A surface crowded with carboxylates is hard to grip, because water already solvates them well and a binder must make up for any water it displaces. This site, on a PepSY-like domain-containing protein from Catalimonadaceae, presented many glutamates and aspartates on its strands and loops, alongside a short nonpolar stretch of helix.

Target sequence: MRFFALTLMLSAFSLVSYGQKDIDPSAVPNVVKDAFKVEFADATDVEWELKDNHYEAEFEVNDTDYHALLDTSGKIISHKQEIEESELPAEVLTAIQNDFSDYKVDDAEKLMKDGEIYYQVELEKFLSDQEKVFSETGELRDDISYWN

Starting design, a 64-residue minibinder with two helices: SSTHERMFFRRFFQRILNRFRYDENGEPRELSGREKILYVIVRIIYRFVRKFFKPLRKLERALQ

The two are predicted to dock like this:
């Protein structure tokens, strides 16, 4: 098992290294980096990407995967963090059980956007998957784009 | 480092998966039978490899 997993990872690593692009930290405006540092002082392994005139940071805090999106003035537009399924609000879990009963939660994230809390989940069953966003009270919000 | 490579791995596979999921306008795509088979294969590979990166990240940190 571990030998096969290592071989698979080495193959995927070669493929991922080809064609991947992030931006040099020096290309990120100081106002953006300063605002980021104030909010996420404990961030490690920070990598930046330019997305539609915004700057996205991908980083870690205490072994947890985080993302933050900042505009060119350094305003934090949104941020999200990886969570365990057990950290989803009970109302969100109930909504999933009611409306997606044949799916399991493969990934869960807490999303902060425009001062509001949302939860985004990747739901899967055998040959199918869905990406969904819920309010903290369990309301399905198809009007909010899933942040990949 | 392995953290840098995990982040590139995630972004690369998310771009590929999103090419199956969404059209150029960001609207959901309907997949042909062949496209669905390939999508499922890529998705399984991504999830399998993603699950191995968590233990590697913890080991790398323990060695630092």
């Amino acid at each position: 098992m571990r030998f096969f997993a290592l071989t698979l990872m080495l193959s995927a690593f070669s493929l991922v290294s080809y064609g991947q692009k992030d931006i040099d930290p020096s290309a990120v405006p100081n106002v953006v980096k300063d605002a980021f540092k104030v909010e996420f002082a404990d961030a490690t392994d920070v990598e930046w990407e330019l997305k539609d005139n915004h700057y996205e940071a991908e980083f870690e805090v205490n072994d947890t995967d985080y993302h933050a999106l900042l505009d060119t003035s350094g305003k934090i537009i949104s941020h999200k963090q990886e969570i365990e399924e057990s950290e989803l609000p009970a109302e969100v879990l109930t909504a999933i059980q009611n409306d997606f009963s044949d799916y399991k939660v493969d990934d869960a994230e807490k999303l902060m956007k425009d001062g509001e809390i949302y939860y985004q989940v990747e739901l899967e069953k055998f040959l199918s998957d869905q990406e969904k966003v819920f309010s903290e009270t369990g309301e399905l919000r198809d009007d909010i784009s899933y942040w990949n | 480092s392995s953290t840098h490579e995990r982040m590139f791995f995630r972004r690369f596979f998310q771009r590929i998966l999103n090419r199956f999921r969404y059209d150029e306008n960001g609207e959901p795509r309907e997949l042909s039978g062949r496209e669905k088979i390939l999508y499922v294969i890529v998705r399984i590979i991504y999830r399998f490899v993603r699950k191995f990166f968590k233990p590697l990240r913890k080991l790398e940190r323990a060695l630092q």

All structures and binding outcomes here were computed, not measured. Swapped residues always belong to the binder and their partners to the target. Each step began from the incumbent, the best design so far, and its swaps were carried forward only if the variant took over that role.

## Step 1: positions 4 and 9

His4 to Lys came with Phe9 to Leu. His4 had hydrogen-bonded to and rested against Glu47, while Phe9 had no steady partner. The binder ended up with weaker predicted binding. No reliable pose emerged to explain why.

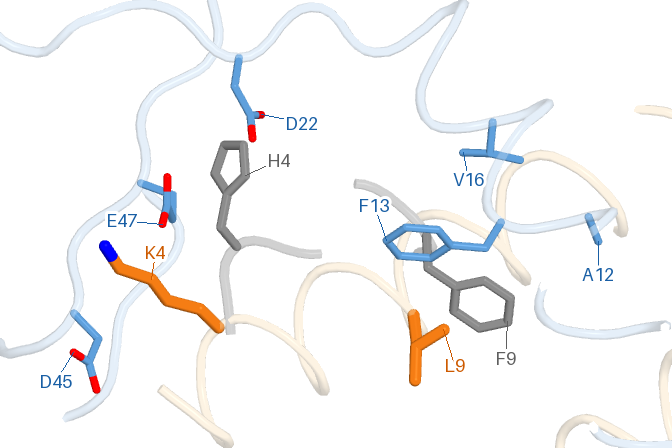
His4 to Lys and Phe9 to Leu near target Phe13 and Glu47, with old side chains gray, new ones orange and target residues blue. These views use one predicted model apiece and draw its polar contacts as dashes; some don't hold up in repeat predictions, and the text doesn't count them.

## Step 2: positions 14 and 57

Gln14 to His accompanied Arg57 to Ile. Gln14 had grazed Asn148, whereas Arg57 had salt-bridged Glu60 and Asp65 and hydrogen-bonded to the Asp63 backbone. The change seemed to hurt predicted binding badly. The pose was uncertain, but isoleucine could supply none of those polar bonds.

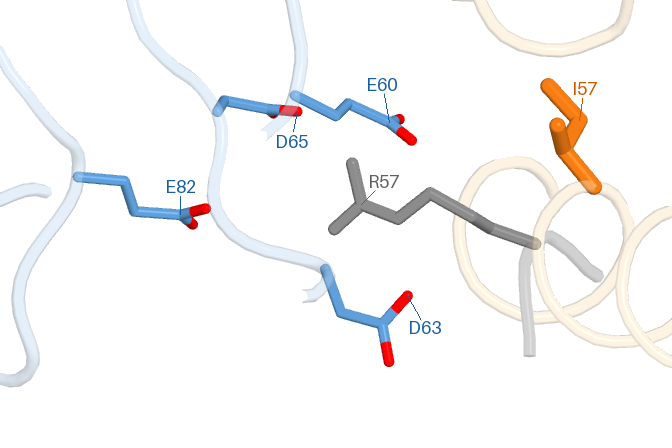
Arg57 to Ile, overlaid on the earlier pose, near target Glu60, Asp63 and Asp65.

## Step 3: positions 39 and 57

Tyr39 to Arg replaced a ring that hydrogen-bonded to and leaned on Asp129, and Arg57 to Asn altered the partner of Glu60 and Asp65. The variant was predicted to associate far less readily, with no dependable pose. Both replacements at 57 removed its charge, a plausible shared cause.

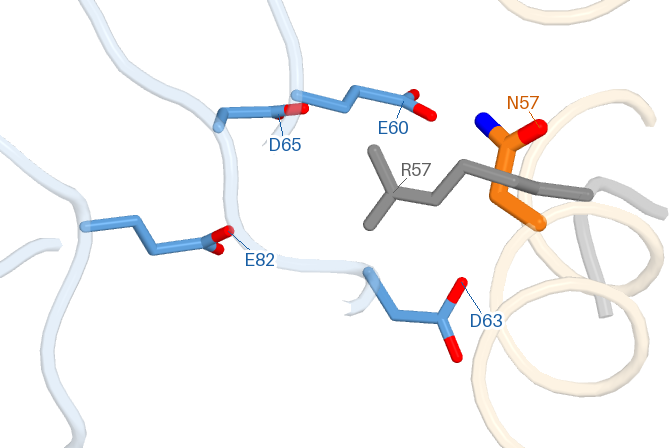
Arg57 to Asn, overlaid on the earlier pose, near target Glu60, Asp63 and Asp65.

## Step 4: positions 7, 39 and 61

The swaps were Met7 to Phe, Tyr39 to Lys and Arg61 to Lys. Met7 had lain against Asp45, Glu47, Glu58 and Phe59, Tyr39 had held Asp129, and Arg61 had bridged Asp45, Glu60 and Asp63. The modelled interface was far better, and this variant became the incumbent.

Phe7 lay across Glu47, Glu58, Phe59 and Asp65. Lys61 kept the bridges to Glu60 and Asp63, while Lys39 had no steady partner. A flat, rigid ring may have covered the strands better than flexible methionine, though no swap could be credited alone.

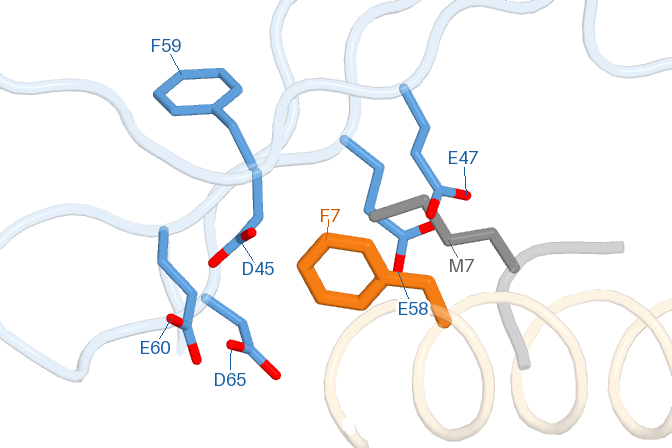
Met7 to Phe among target Glu47, Glu58, Phe59 and Asp65.

## Step 5: positions 7 and 43

Phe7 to Tyr added a hydroxyl to that ring, and Arg43 to Met removed bridges to Glu122, Glu124 and Asp129. Predicted binding ended up much worse, without a trustworthy pose. Either a crowded hydroxyl or the lost charge could have been responsible.

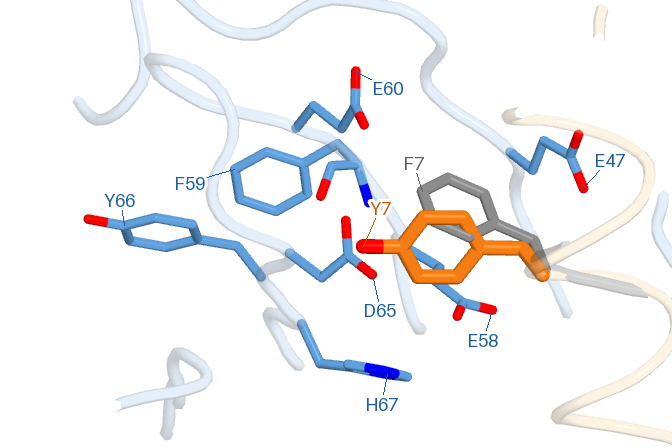
Phe7 to Tyr, overlaid on the earlier pose, near target Glu47, Glu58, Phe59 and Asp65.

## Step 6: positions 1 and 16

Ser1 to Asn and Ile16 to Leu changed two residues without steady target contacts. The pair seemed to help predicted binding and entered the incumbent. Asn1, just ahead of the first helix, hydrogen-bonded to Asp45, perhaps securing that end. Leu16 still had no partner, although leucine generally suits helices better than isoleucine.

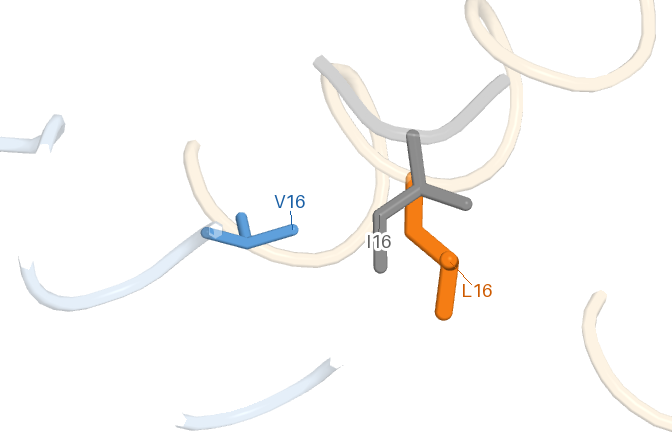
Ile16 to Leu near target Val16.

## Step 7: positions 1, 18 and 40

Asn1 to Arg, Asn18 to Tyr and Val40 to Ala came together. Asn1 had bonded to Asp45, Asn18 had brushed Glu131 and Asn148, and Val40 had nestled against Phe126 and Leu127. The variant was expected to associate less readily. Arg1 found no steady partner, Tyr18 only skimmed Asn148, and Ala40 hardly reached Leu127. The added charge apparently did not repay the lost hydrogen bond and packing.

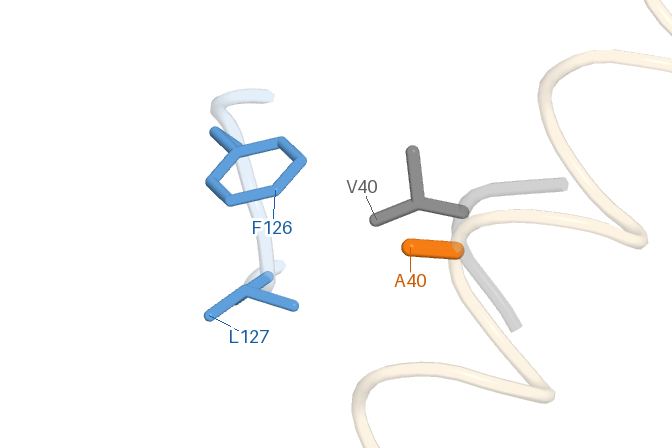
Val40 to Ala beside target Phe126 and Leu127.

## Step 8: positions 7 and 18

Phe7 to Arg replaced the ring on Glu47, Glu58 and Phe59, and Asn18 to Asp charged a residue at the fringe of Glu131 and Asn148. The computed interface was far worse. Arg7 bridged Glu47 and Glu58, but the binder shifted and Asn1 and Thr3 left Asp45. Asp18 had no steady contact and may have been repelled by the acidic surface.

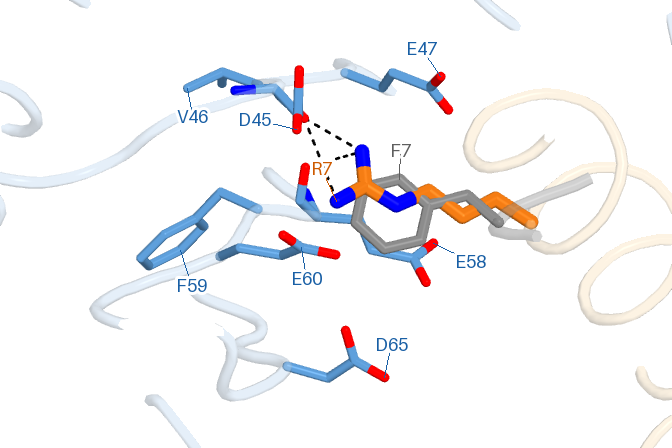
Phe7 to Arg among target Asp45, Glu47, Glu58 and Phe59.

## Step 9: positions 4 and 8

His4 to Gln altered the partner of Glu47, and Phe8 to Ile replaced a ring resting on Gln20. The binder came out with poorer predicted binding. Ile8 packed against Phe13 and Gln20, but Gln4 scarcely met Glu47, and the binder's Phe12 lost the target's Phe13. As in step 1, histidine's combination of ring and hydrogen bond may have been missed.

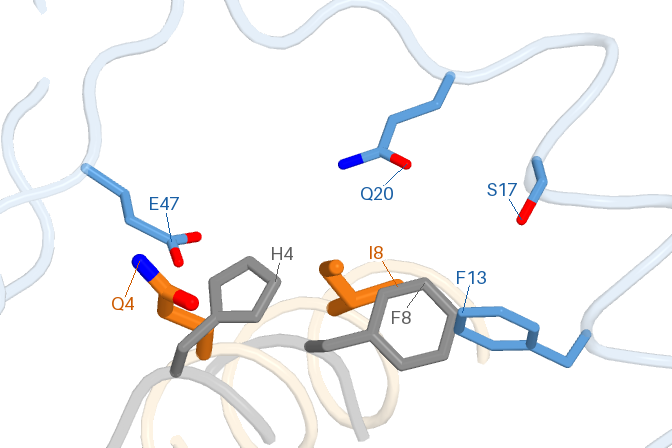
Phe8 to Ile and His4 to Gln near target Phe13, Gln20 and Glu47.

## Step 10: positions 6 and 50

Arg6 to Phe came with Arg50 to Lys. Arg6 had bridged Glu60 and Asp65, and Arg50 had bridged Asp106. The change appeared to improve predicted binding, giving a new incumbent.

Lys50 kept its bridge, while Phe6 only grazed Asp65. Elsewhere, Phe7 settled against Asp65, Arg57 bridged it, and Phe8 met Phe13. Arg6 may have been dispensable because other cations served the same acids, but the new side chains' own contacts did not explain the gain.

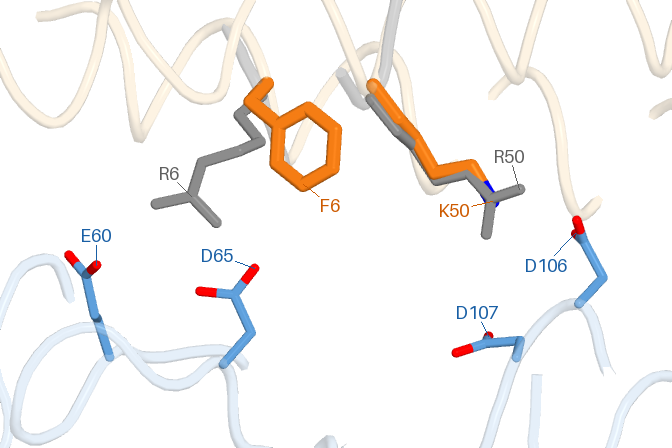
Arg50 to Lys and Arg6 to Phe near target Asp106, Glu60 and Asp65.

## Step 11: positions 7 and 11

Phe7 to Leu and Arg11 to Asn changed neighbors on the first helix, one lying over Glu47 and Glu58 and the other salt-bridging them. Association was predicted to be far less favorable. The binder moved, leaving Leu7 only slight contact with Glu58, and Asn11 with Gln20 and Glu49. Losing ring and charge together probably unseated the helix.

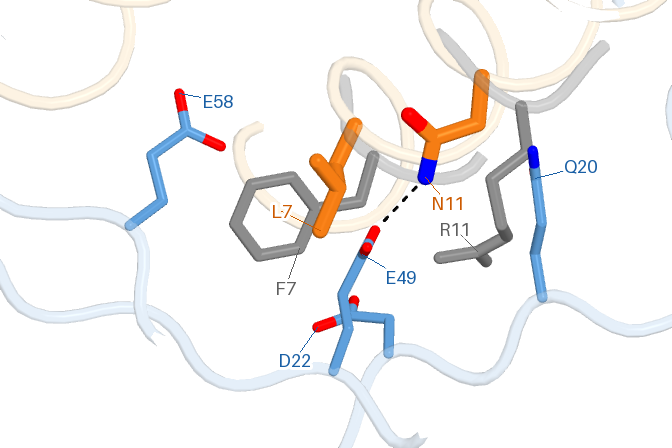
Phe7 to Leu and Arg11 to Asn near target Gln20, Glu49 and Glu58, with the old binder overlaid on the new pose.

## Step 12: positions 19, 22 and 47

The swaps were Arg19 to Asn, Tyr22 to Arg and Arg47 to Leu. Arg19 had no steady partner, Tyr22 had hydrogen-bonded to Glu131, and Arg47 had bridged Asp106 and Glu124. The predicted interface was much poorer. Asn19 bonded to the target's Tyr18 and Arg22 bridged Glu131, but Leu47 merely rested on Asp106, which also lost Lys50. Covering a carboxylate without balancing its charge was probably costly.

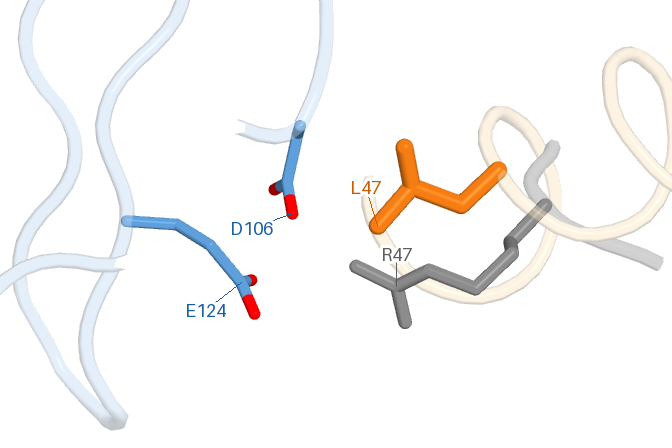
Arg47 to Leu beside target Asp106 and Glu124.

## Step 13: positions 8 and 61

Phe8 to Tyr modified the ring against Phe13, and Lys61 to Phe removed bridges to Glu60 and Asp63. Expected binding ended up far weaker. No pose was convincing, though a nonpolar ring seemed ill suited to those two acids.

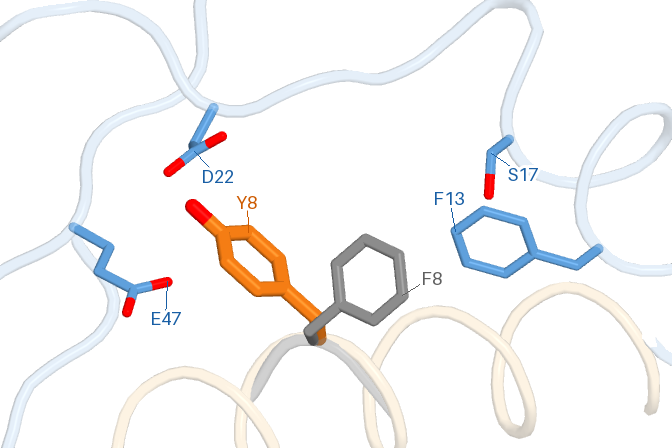
Phe8 to Tyr, overlaid on the earlier pose, near target Phe13 and Ser17.

## Step 14: positions 4 and 6

His4 to Gln, at the Glu47 contact, accompanied Phe6 to Lys, at the edge of Asp65. The pair seemed to harm predicted binding greatly and left the pose unresolved. A cation at 6 evidently did not offset replacing histidine, and may itself have hurt.

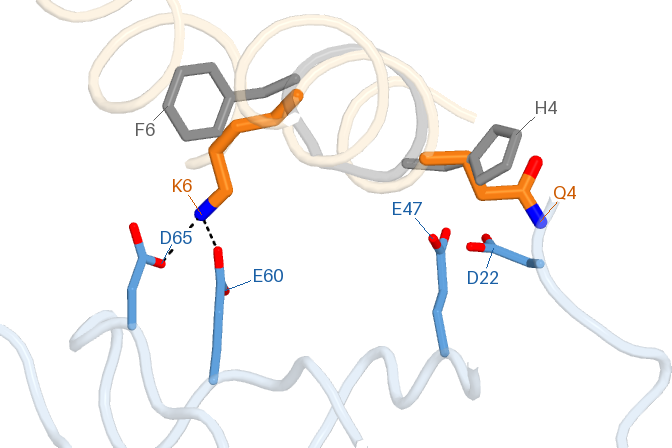
His4 to Gln and Phe6 to Lys near target Glu47, Glu60 and Asp65.

## Step 15: positions 1 and 11

Asn1 to Glu changed the partner of Asp45, and Arg11 to Tyr that of Glu47 and Glu58. The variant was modelled as associating much less readily, with no secure pose. Both swaps made the binder less positive, probably reducing its attraction to the site.

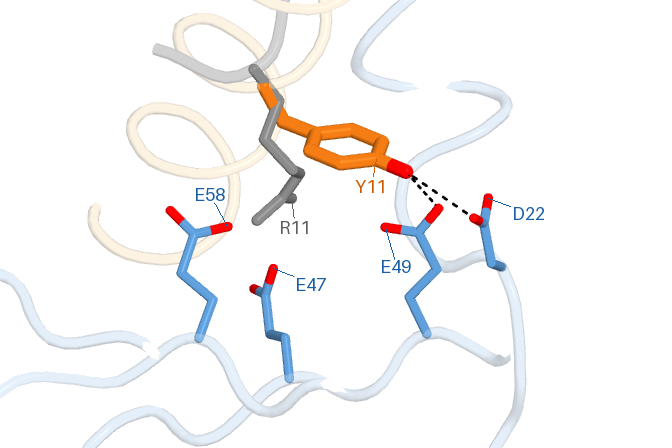
Arg11 to Tyr near target Glu47, Glu49 and Glu58.

## Step 16: positions 18, 22 and 61

Asn18 to Tyr, Tyr22 to His and Lys61 to Gln replaced the respective partners of Asn148, Glu131, and the Glu60 and Asp63 pair. The modelled interface was much worse. Tyr18 leaned on Asn148, His22 only brushed Glu131, and Gln61 grazed Asp45. Two hydrogen bonds and lysine's bridges had given way to contacts that were probably weaker.

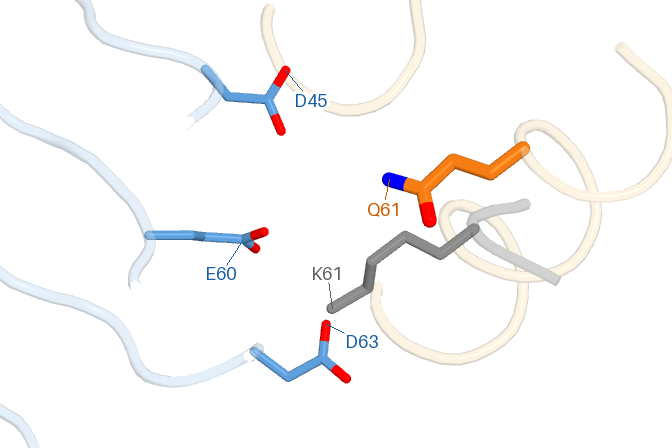
Lys61 to Gln near target Asp45, Glu60 and Asp63.

## Step 17: positions 6, 7 and 36

Phe6 to Trp, Phe7 to Leu and Lys36 to Phe came together. Phe6 and Lys36 had lightly touched Asp65 and Leu127 respectively, while Phe7 had covered the patch around Phe59. Predicted binding fell steeply, and no pose was reliable. As in step 11, leucine may have filled the ring's place poorly.

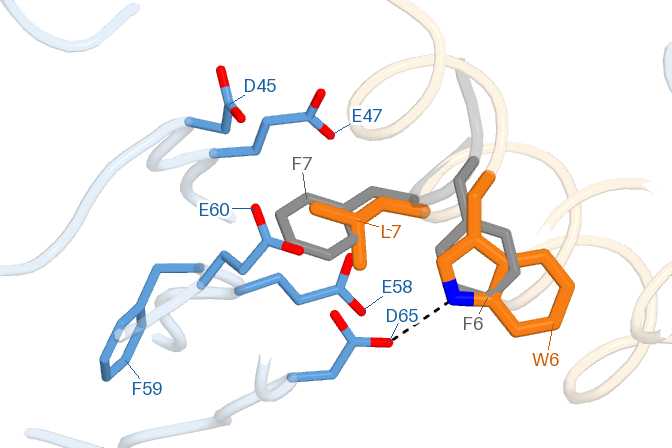
Phe7 to Leu and Phe6 to Trp near target Glu58, Phe59 and Asp65.

## Step 18: positions 12 and 61

Phe12 to Val shrank the group against the target's helical Ala12, Phe13 and Val16, while Lys61 to Val removed the cation at Glu60 and Asp63. The change appeared very damaging to predicted binding. The pose was uncertain, but valine probably lacked the reach for either role.

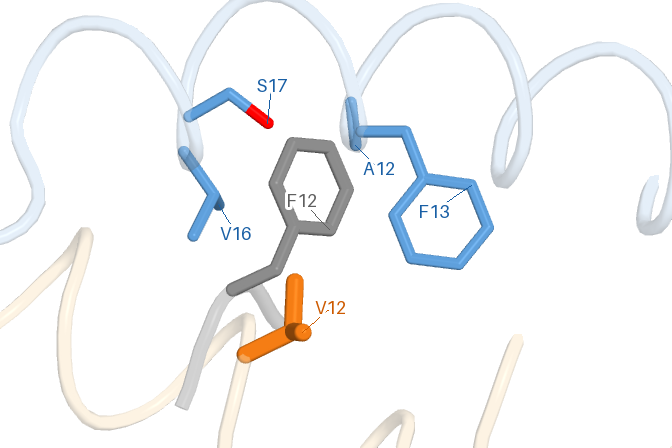
Phe12 to Val beside target Ala12, Phe13 and Val16.

## Step 19: positions 7 and 39

Phe7 to Arg replaced the ring over Phe59 and its neighbors, and Lys39 to Tyr replaced a lysine that by now bridged Asp129. The variant was predicted to associate less readily. Tyr39 hydrogen-bonded to Asp129 and Arg7 bridged Glu47 and Glu58, but Asn1 and Thr3 again left Asp45. Arginine at 7 may have duplicated Arg11's role while disturbing the start of the helix.

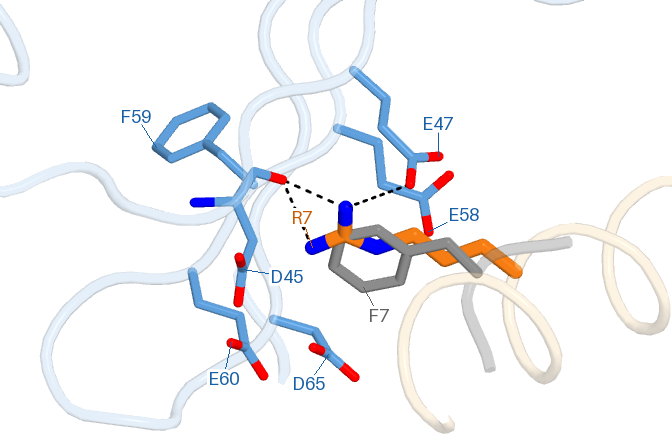
Phe7 to Arg near target Asp45, Glu47, Glu58 and Phe59.

## What the target wanted

The best design was the incumbent from step 10, combining Asn1, Phe6, Phe7, Leu16, Lys39, Lys50 and Lys61. Its interface was confidently modelled, and its predicted binding far exceeded that of the start.

Final sequence: NSTHEFFFFRRFFQRLLNRFRYDENGEPRELSGREKILKVIVRIIYRFVKKFFKPLRKLEKALQ

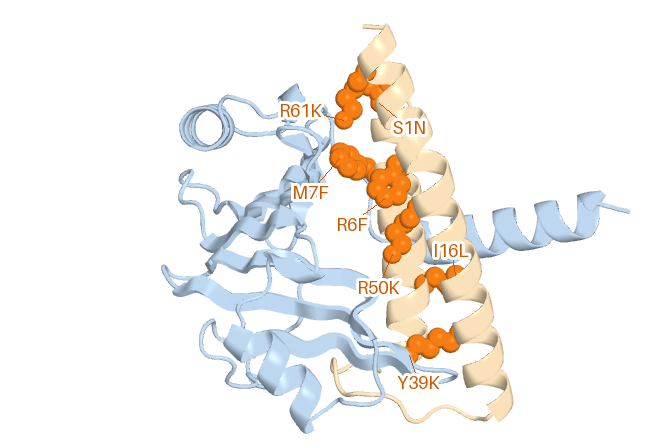
The final complex, with the target pale blue, the binder pale orange and side chains differing from the start as orange spheres.

The predictions favored long cations facing the target's acids: Arg10 and Arg11 at Glu58, Arg15 at Glu49, Arg21, Lys39 and Arg43 around Asp129, Arg47 and Lys50 at Asp106, and Arg57 and Lys61 around Glu60. They also favored shaped contacts, with Phe7 across the strands, Phe8 and Phe12 on the target's helix, and Val40 on Leu127. The binder's Asn1, His4, Asn18 and Tyr22 supplied hydrogen bonds.

Because swaps always came in groups, each preference remained an inference. The predictions argued against removing the charge at 11, 43, 47, 57 or 61, replacing Phe7 or His4, shrinking the nonpolar contacts, or adding acids. Nor did they reward positive charge everywhere, since variants that introduced it at 1, 4, 6 or 7 all fared worse.